Q: The target is a winged helix-turn-helix transcriptional regulator from a Candidatus Aenigmatarchaeota archaeon: MDWEKYGFVTVSKVRKNILISLNKRPRLPSELANGLKMDKSQVSRALKELEEMGLIECLAPKHRKGRVYGLTNNGRNIMLKLK

The starting antibody Fv, with heavy (HC) and light (LC) chains each numbered sequentially, is: VH: QVQLQQSGAELVKPGASVKLSCKASGYDFTVIEIQWVKQRPGQGLEWIGEIWLSSGEANYNQKFKGKATLTVDTSSSTAYMQLSSLTSEDSAVYYCANWYASQYYWGQGTTLTVSS VL: DVVMTQTPLSLPVSLGDQASISCRSSQSLVNSSGLNYFHWYLQKPGQSPKLLIYKASYRASGVPDRFSGSGSGTDFTLKISRVEAEDLGVYFCSQIFSKADTFGGGTKLEIK

The two are predicted to dock like this:
């Protein structure tokens, strides 16, 4: 199971780089797009995919700033296998 | 091996500017911000800001806006911090640092002395 | 900004003592999965800070098991079970939950 999720992350540079960035701290989609120099729709799609795999979660937004994302424990476990 | 190598000590006069450098090596740093931290002698750590090596996108501590300017040279994996209008309050050790793979890497620090 | 309040500011000990350092955050640093965006650092005299404990409770590589971190949300504790001379220095807590990282004021661990 973990190997399937690991492969899902590592075959996509976009998913991998987003997960690496979220390992540091929670971030908005706009922060990821701007910081990683990625297209906003590409980031949005990757975030949805990572969330569906249970590797990230949306932290409840309290304002109109949008959805802040952070790692789950499963996401952290994938990050521990990245070297 | 991951390393952050900072430029050497600087002795400058008040009112001048200085540009400090931080060279990253050991993996692709373009996916993670380089952070800058100030430490005055015998005092705590102050976060100055951070910059993404891939995009040059920077975030600043409000206290340091107008004082610090962060830039990058992506091709050399080097981050820069320019400090302007120097005063004695700017005399400190300045660190660069980054977080990667559950580890926090710190440069060796650059001592800046502002003296007339 | 997230304010980190660290106590005590100075902690005099004898070698072999247990030491305990507290850090409180002005807002919660934990996500719904139980991960805390909170770290402990040690800065020995004349050195750069070094990561000691990450995400509240995980020891960084090479850190002896006499160091342990606990707590969640707003209250965090670092414990050293038996202080050795190499443990002397200034301990800092930090949060990286928000965009603007912040540090506690530091705790100097020193010999009585």
């Amino acid at each position: 199971m973990d190997w399937e999720k690991y492969g899902f992350v590592t075959v996509s540079k976009v998913r991998k780089n987003i997960l690496i960035s979220l390992n540091k701290r929670p971030r908005l989609p706009s922060e990821l797009a701007n910081g990683l120099k990625m297209d906003k729709s590409q980031v949005s799609r990757a975030l949805k995919e990572l969330e569906e795999m249970g590797l990230i979660e949306c932290l409840a937004p309290k304002h109109r700033k949008g959805r802040v994302y952070g790692l789950t424990n499963n996401g952290r476990n994938i990050m521990l296998k990245l070297k | 091996q991951v390393q952050l190598q900072q430029s050497g000590a600087e002795l400058v006069k008040p009112g001048a500017s200085v540009k400090l450098s931080c060279k990253a090596s050991g993996y692709d740093f373009t996916v993670i911000e380089i952070q800058w931290v100030k430490q005055r002698p015998g005092q705590g750590l102050e976060w100055i800001g951070e910059i993404w090596l891939s995009s040059g996108e920077a975030n600043y501590n409000q206290k340091f806006k107008g004082k610090a300017t962060l830039t990058v040279d992506t091709s050399s994996s080097t981050a820069y911090m320019q400090l302007s209008s120097l005063t004695s309050e700017d005399s400190a050790v300045y660190y660069c640092a980054n977080w990667y793979a559950s580890q926090y890497y710190w440069g060796q620090g650059t001592t800046l002395t502002v003296s007339s | 900004d997230v304010v980190m309040t660290q106590t005590p500011l100075s902690l005099p000990v004898s070698l072999g003592d247990q030491a305990s350092i507290s850090c409180r955050s002005s807002q919660s640093l934990v996500n719904s999965s139980g991960l805390n965006y909170f770290h402990w650092y040690l800065q020995k005299p004349g050195q750069s800070p070094k990561l000691l404990i990450y995400k509240a409770s995980y020891r960084a590589s090479g850190v002896p098991d006499r160091f342990s971190g606990s707590g969640s949300g707003t209250d965090f504790t670092l414990k050293i079970s038996r202080v050795e001379a190499e443990d002397l220095g200034v301990y800092f807590c930090s949060q990286i939950f928000s965009k603007a990282d912040t540090f506690g004021g530091g705790t100097k661990l020193e010999i009585k």

A: All structures and binding effects here are computed predictions, not measurements.

Q: If HC S55I and LC S32N go into the binder, is the complex more or less stable?

A: Far less stable, by prediction, so both are dropped. HC S55 hydrogen-bonds to the backbone of target N34 and G35, and LC S32 to target E57. Isoleucine has no hydroxyl for such bonds, but the variant cannot be placed reliably on the target, so the cause is uncertain.

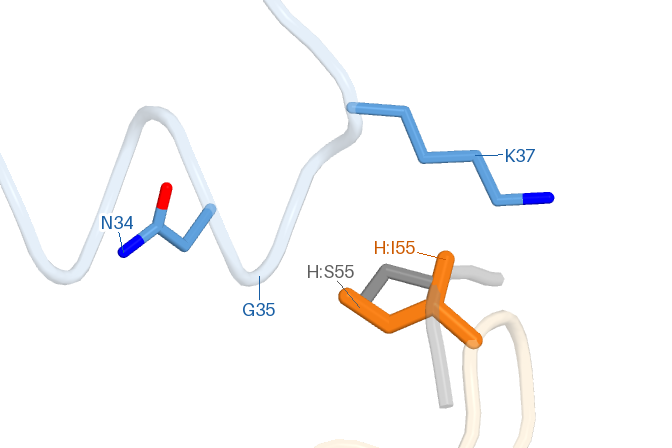
HC S55I beside target N34, G35 and K37, with the old side chain gray, the new one orange and target residues blue. These views use one predicted model apiece and draw its polar contacts as dashes; the text counts only contacts that most of the models share.

Q: Is HC Y100F likely to harm binding?

A: No, it is predicted to be neutral, and the start remains the best design so far. Tyrosine rests against target I20, while phenylalanine finds no lasting partner, suggesting that this contact contributes little here.

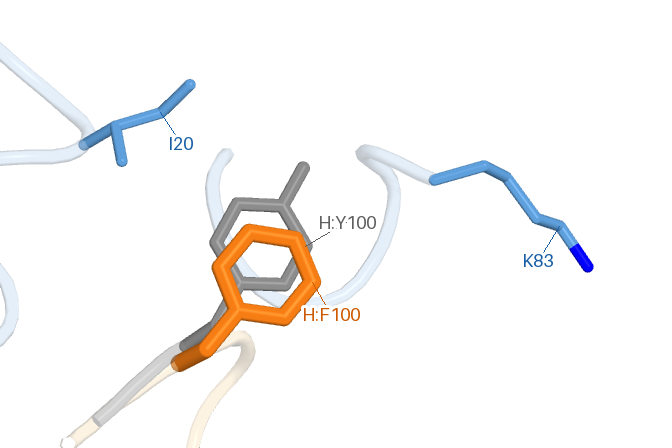
HC Y100F with target I20 and K83.

Q: Is the variant with HC I32S and LC S33Q predicted to be the better binder?

A: No, it is predicted comparable, and neither is kept. HC position 32 has no steady contact either way. LC Q33 loses serine's hydrogen bonds to target E57 but still meets T72 and N73. LC N31 gains a bond to target E57, perhaps compensating.

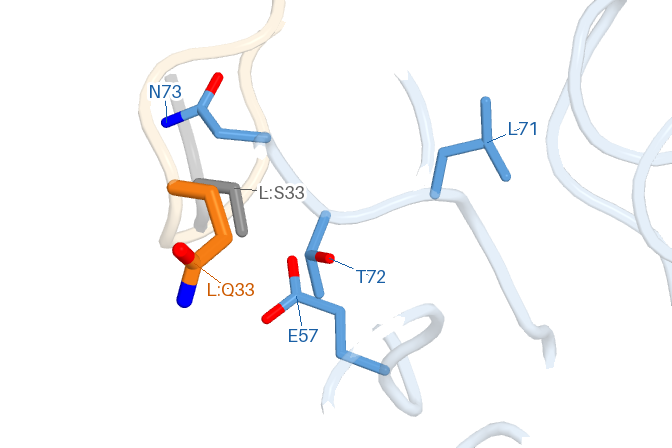
LC S33Q with target E57, T72 and N73.

Q: Can you tell me whether LC Y37I with LC Y58E makes a weaker binder?

A: Not weaker, just about equivalent in the prediction, so the start stands. LC Y37 lies against target R25 and P26, whereas isoleucine only grazes K24. Glutamate gives up LC Y58's hydrogen bond and packing with target R76. New contacts from HC V31 and I32 to target S21 may offset these losses.

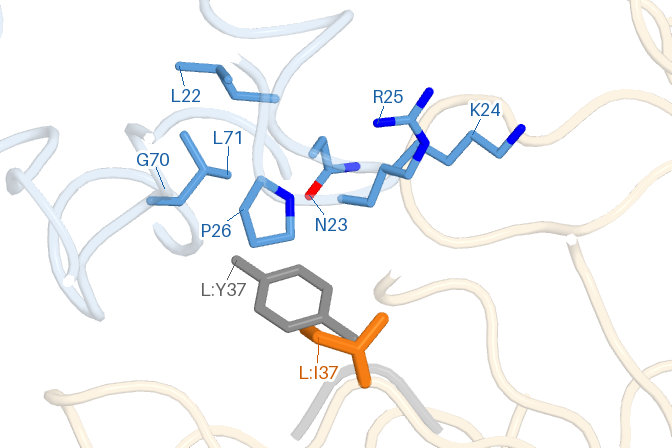
LC Y37I with target K24, R25 and P26.

Q: With HC W52Y, is the complex more or less stable?

A: It is predicted more stable and becomes the best design so far. In CDR-H2, tryptophan packs against target S21, R27, G35 and L36. Tyrosine still covers G35 and L36 but hydrogen-bonds to S21 and R27, and HC E33 also gains a bond to target S21. A smaller ring with a hydroxyl seems to suit this partly polar patch.

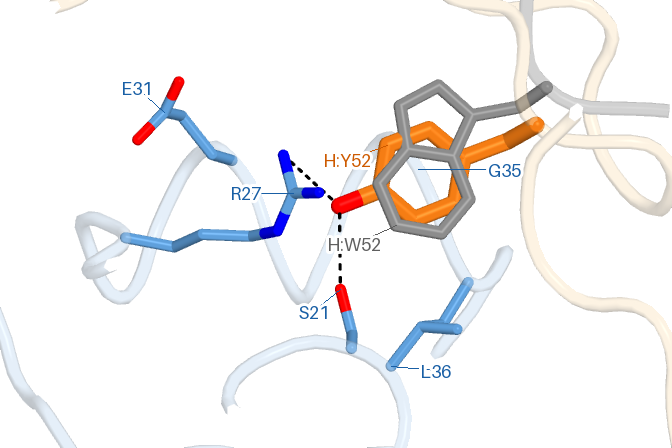
HC W52Y with target S21, R27, G35 and L36.

Q: Are LC S28K and LC L35W together likely to be harmful?

A: Yes, predicted binding falls, and both are discarded. LC position 28 stays off the target. At LC position 35, tryptophan exchanges leucine's contact with target L71 for T72, N73 and R76. Hydrogen bonds from HC E33 to target S21 and from LC S32 to target E57 disappear. The bulky ring may shift the fit, though this trial does not isolate it.

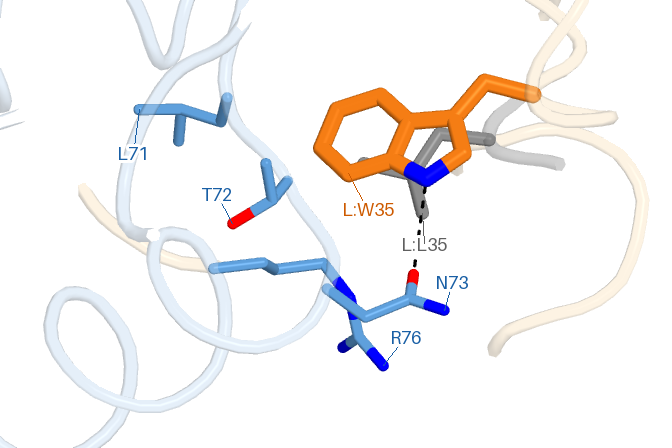
LC L35W with target L71, T72, N73 and R76.

Q: Does HC E57D with LC I96T give the better binder?

A: Yes, it is predicted better, and both carry forward. The shorter HC D57 keeps contact with target N34 and loses G35. In CDR-L3, isoleucine only skims target K24, R25 and P26, while threonine sits against K24 and hydrogen-bonds to its backbone. That bond is a plausible reason, but either mutation could contribute.

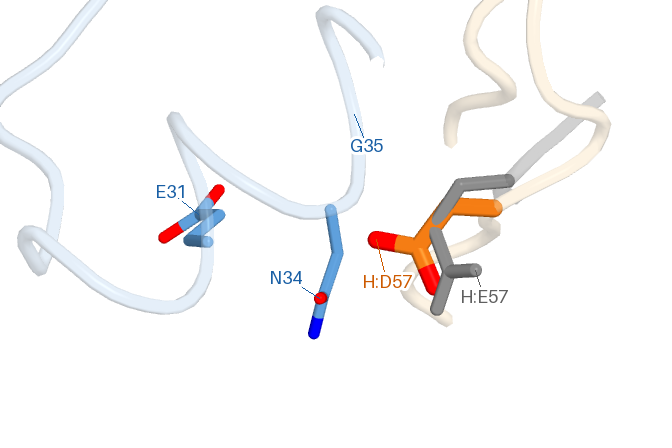
HC E57D with target E31, N34 and G35.

Q: Does HC Y100F weaken this updated binder?

A: No, the two are modelled as about equivalent, so tyrosine stays. It now touches target I20 and K83 and bonds to the K83 backbone. Phenylalanine loses that bond, keeps the packing and adds target M79, apparently an even trade.

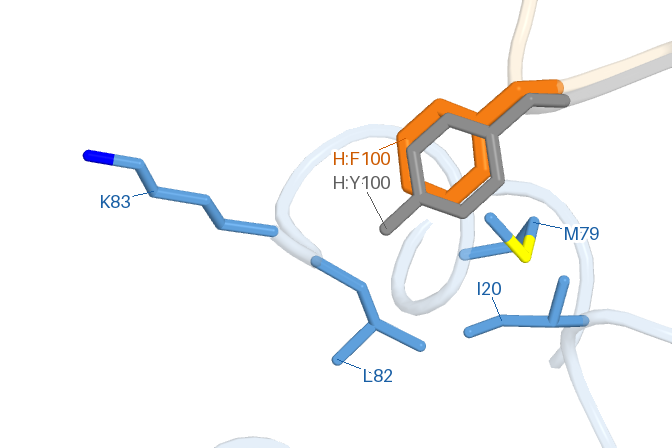
HC Y100F with target I20, M79 and K83.

Q: Would LC N31S make the complex more or less stable?

A: About equally stable, by prediction, and it is not adopted. Serine retains the hydrogen bond to target E57 but loses asparagine's packing against E57 and L59 and its bond to the L71 backbone. Nearby LC S33 picks up bonds to target E57, which may make up the difference.

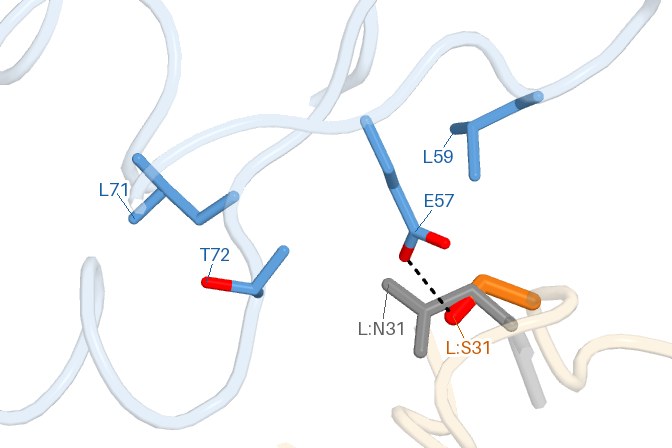
LC N31S with target E57, L59 and L71.

Q: Is pairing HC V31N with HC Y100F likely to hurt binding?

A: No, the expected effect is neutral, and neither is retained. HC N31 touches target N17 and L36, where valine touches N17 and I20. HC F100 still packs against target I20 and K83 without the backbone bond, so the hydroxyl again looks dispensable.

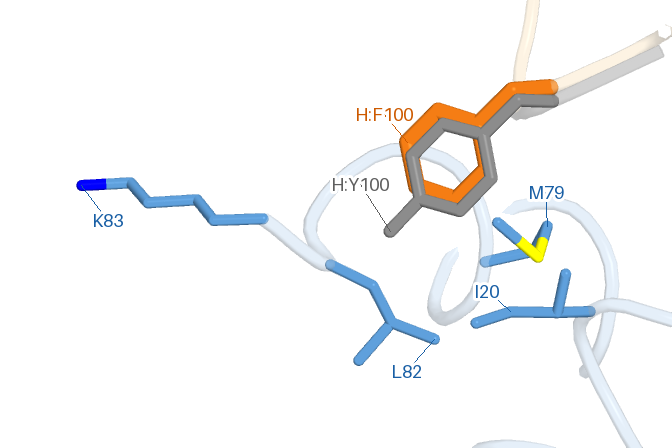
HC Y100F with target I20, M79, L82 and K83.

Q: Is the variant with HC S54Q and HC S55L predicted to bind better?

A: No, it is predicted worse and is set aside. Glutamine loses HC S54's faint contact with target G35 and K37. Leucine forfeits HC S55's bonds to the backbone of target N34 and G35 and merely brushes K37. HC Y52 also loses its bond to target R27. As with HC S55I, a larger nonpolar side chain seems ill suited to this backbone, although neither is tested alone.

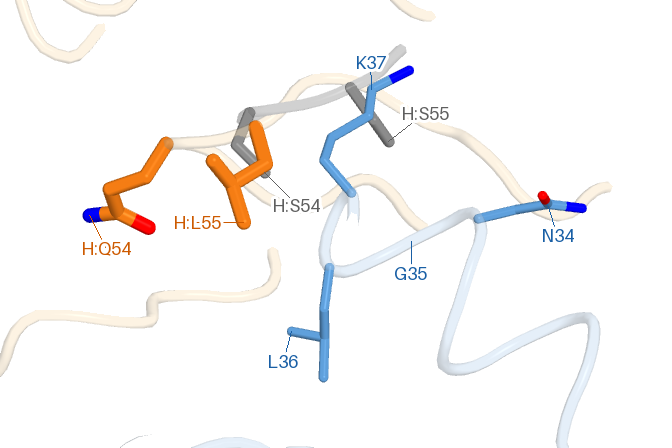
HC S55L and HC S54Q with target N34, G35, L36 and K37.

Q: I wonder whether HC Y104F with LC S98V weakens binding.

A: Predicted binding is much the same, so the best design so far stands. HC Y104's glancing contact with target K24 disappears, as does LC S98's backbone hydrogen bond to target R25. Neither seems essential, though a new contact between HC W99 and target N23 may compensate.

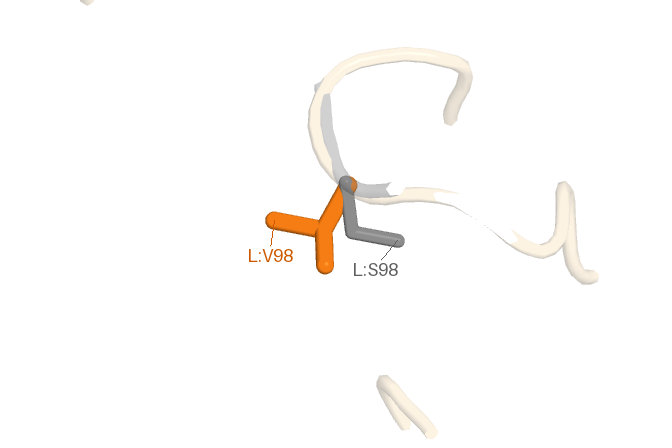
LC S98V, with no target residue near enough to be drawn.

Q: If HC S102D goes in, is the complex more or less stable?

A: It is computed to be about equally stable, so serine stays. Serine hardly reaches target L80, while aspartate forms a salt bridge with target K83. The cost of pulling charged groups out of water may cancel that attraction.

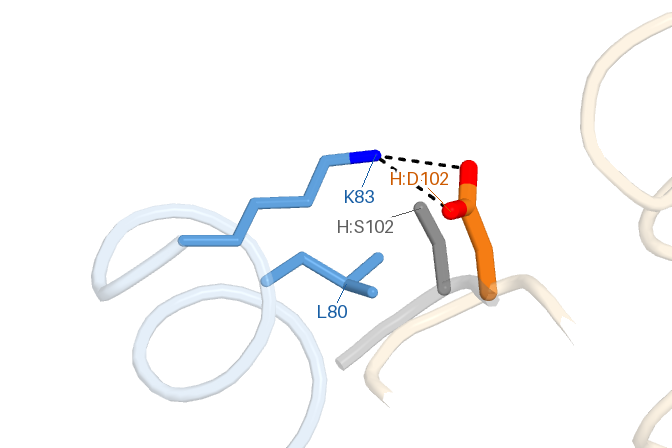
HC S102D with target L80 and K83.

Q: Are LC Y37V and LC Y58D likely to be harmful?

A: Yes, predicted binding is far worse, and both tyrosines remain. Valine keeps contact with target P26 but loses R25 and the bond to the L71 backbone. Aspartate makes a salt bridge with target R76, replacing tyrosine's packing there and its bonds to N73 and R76. HC E33 also lets go of target S21. The tyrosines make more bonds now than at the start, which may explain why LC Y37I with Y58E is tolerated there, though these replacements are also shorter.

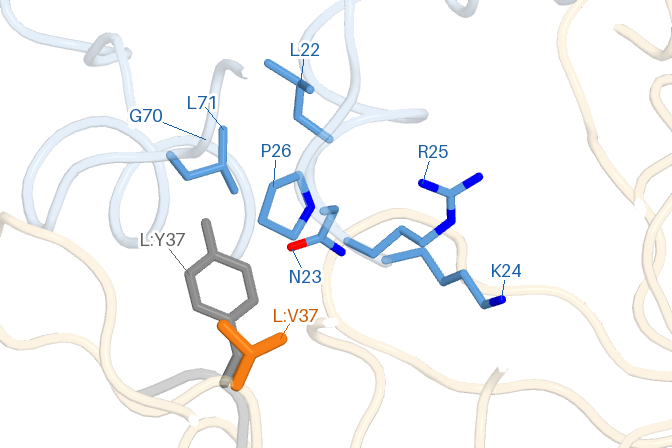
LC Y37V with target R25, P26 and L71.

Q: Is the variant with LC S32A and LC Y54W the better binder?

A: Yes, it is predicted better and becomes the best design so far. Alanine loses serine's side-chain bond to target E57 but keeps the backbone one. At LC framework position 54, tyrosine contacts target R76, while tryptophan also spans M79 and L80. HC A101 gains packing against target M79 and L82. Covering this nonpolar helix surface plausibly helps, though the two mutations are not tested separately.

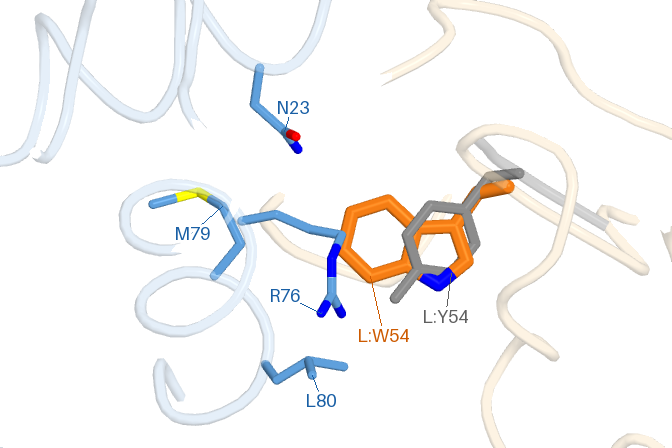
LC Y54W with target R76, M79 and L80.

Q: Does LC F97S make this a weaker binder?

A: Not weaker, just comparable in the prediction, and phenylalanine stays. Its ring lies against target P26 and L59, while serine scarcely reaches P26. The contacts do not clearly explain why this costs so little.

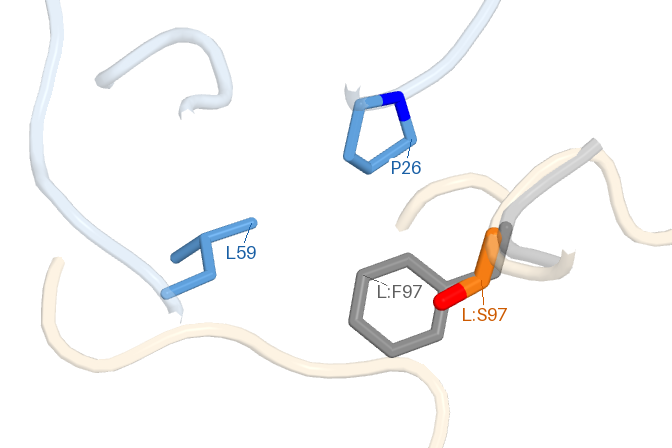
LC F97S with target P26 and L59.

Q: Which design is best overall?

A: The one carrying HC W52Y and E57D with LC S32A, Y54W and I96T. It is predicted to bind far better than the start, with a confidently modelled interface: VH: QVQLQQSGAELVKPGASVKLSCKASGYDFTVIEIQWVKQRPGQGLEWIGEIYLSSGDANYNQKFKGKATLTVDTSSSTAYMQLSSLTSEDSAVYYCANWYASQYYWGQGTTLTVSS VL: DVVMTQTPLSLPVSLGDQASISCRSSQSLVNASGLNYFHWYLQKPGQSPKLLIWKASYRASGVPDRFSGSGSGTDFTLKISRVEAEDLGVYFCSQTFSKADTFGGGTKLEIK

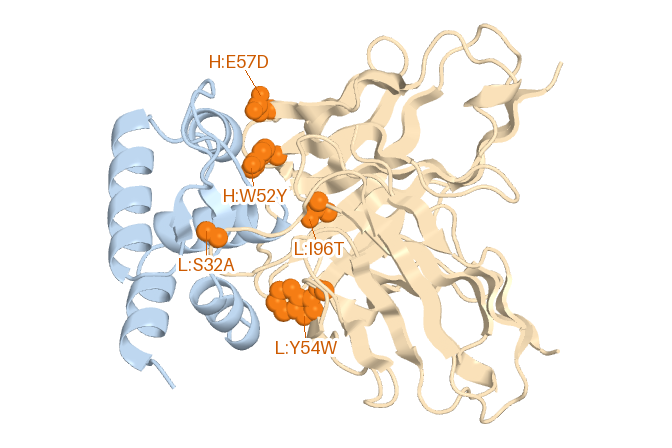
The final complex, with the target pale blue, the binder pale orange and side chains that differ from the start as orange spheres.

Q: What does this target want from a binder?

A: The predictions most clearly favor tyrosine at HC 52, bonding to target S21 and R27 while covering G35 and L36. From paired mutations, they also favor a broad aromatic at LC 54 over target R76, M79 and L80, and a small hydroxyl side chain at LC 96 for the target K24 backbone. Acidic HC E33, HC E50 and LC D101 meet the target's basic K24, R25 and R27 patch, though no trial varies them.

HC 100 accepts either tyrosine or phenylalanine, LC 31 and 97 each tolerate serine, and a salt bridge from HC 102 brings no clear predicted gain. With the caution that paired mutations share the blame, the predictions favor keeping serine at HC 54 and 55, leucine at LC 35 and tyrosine at LC 37 and 58. That means avoiding nonpolar bulk against the backbone of target N34 and G35, a large ring at LC 35, and short replacements for those two tyrosines.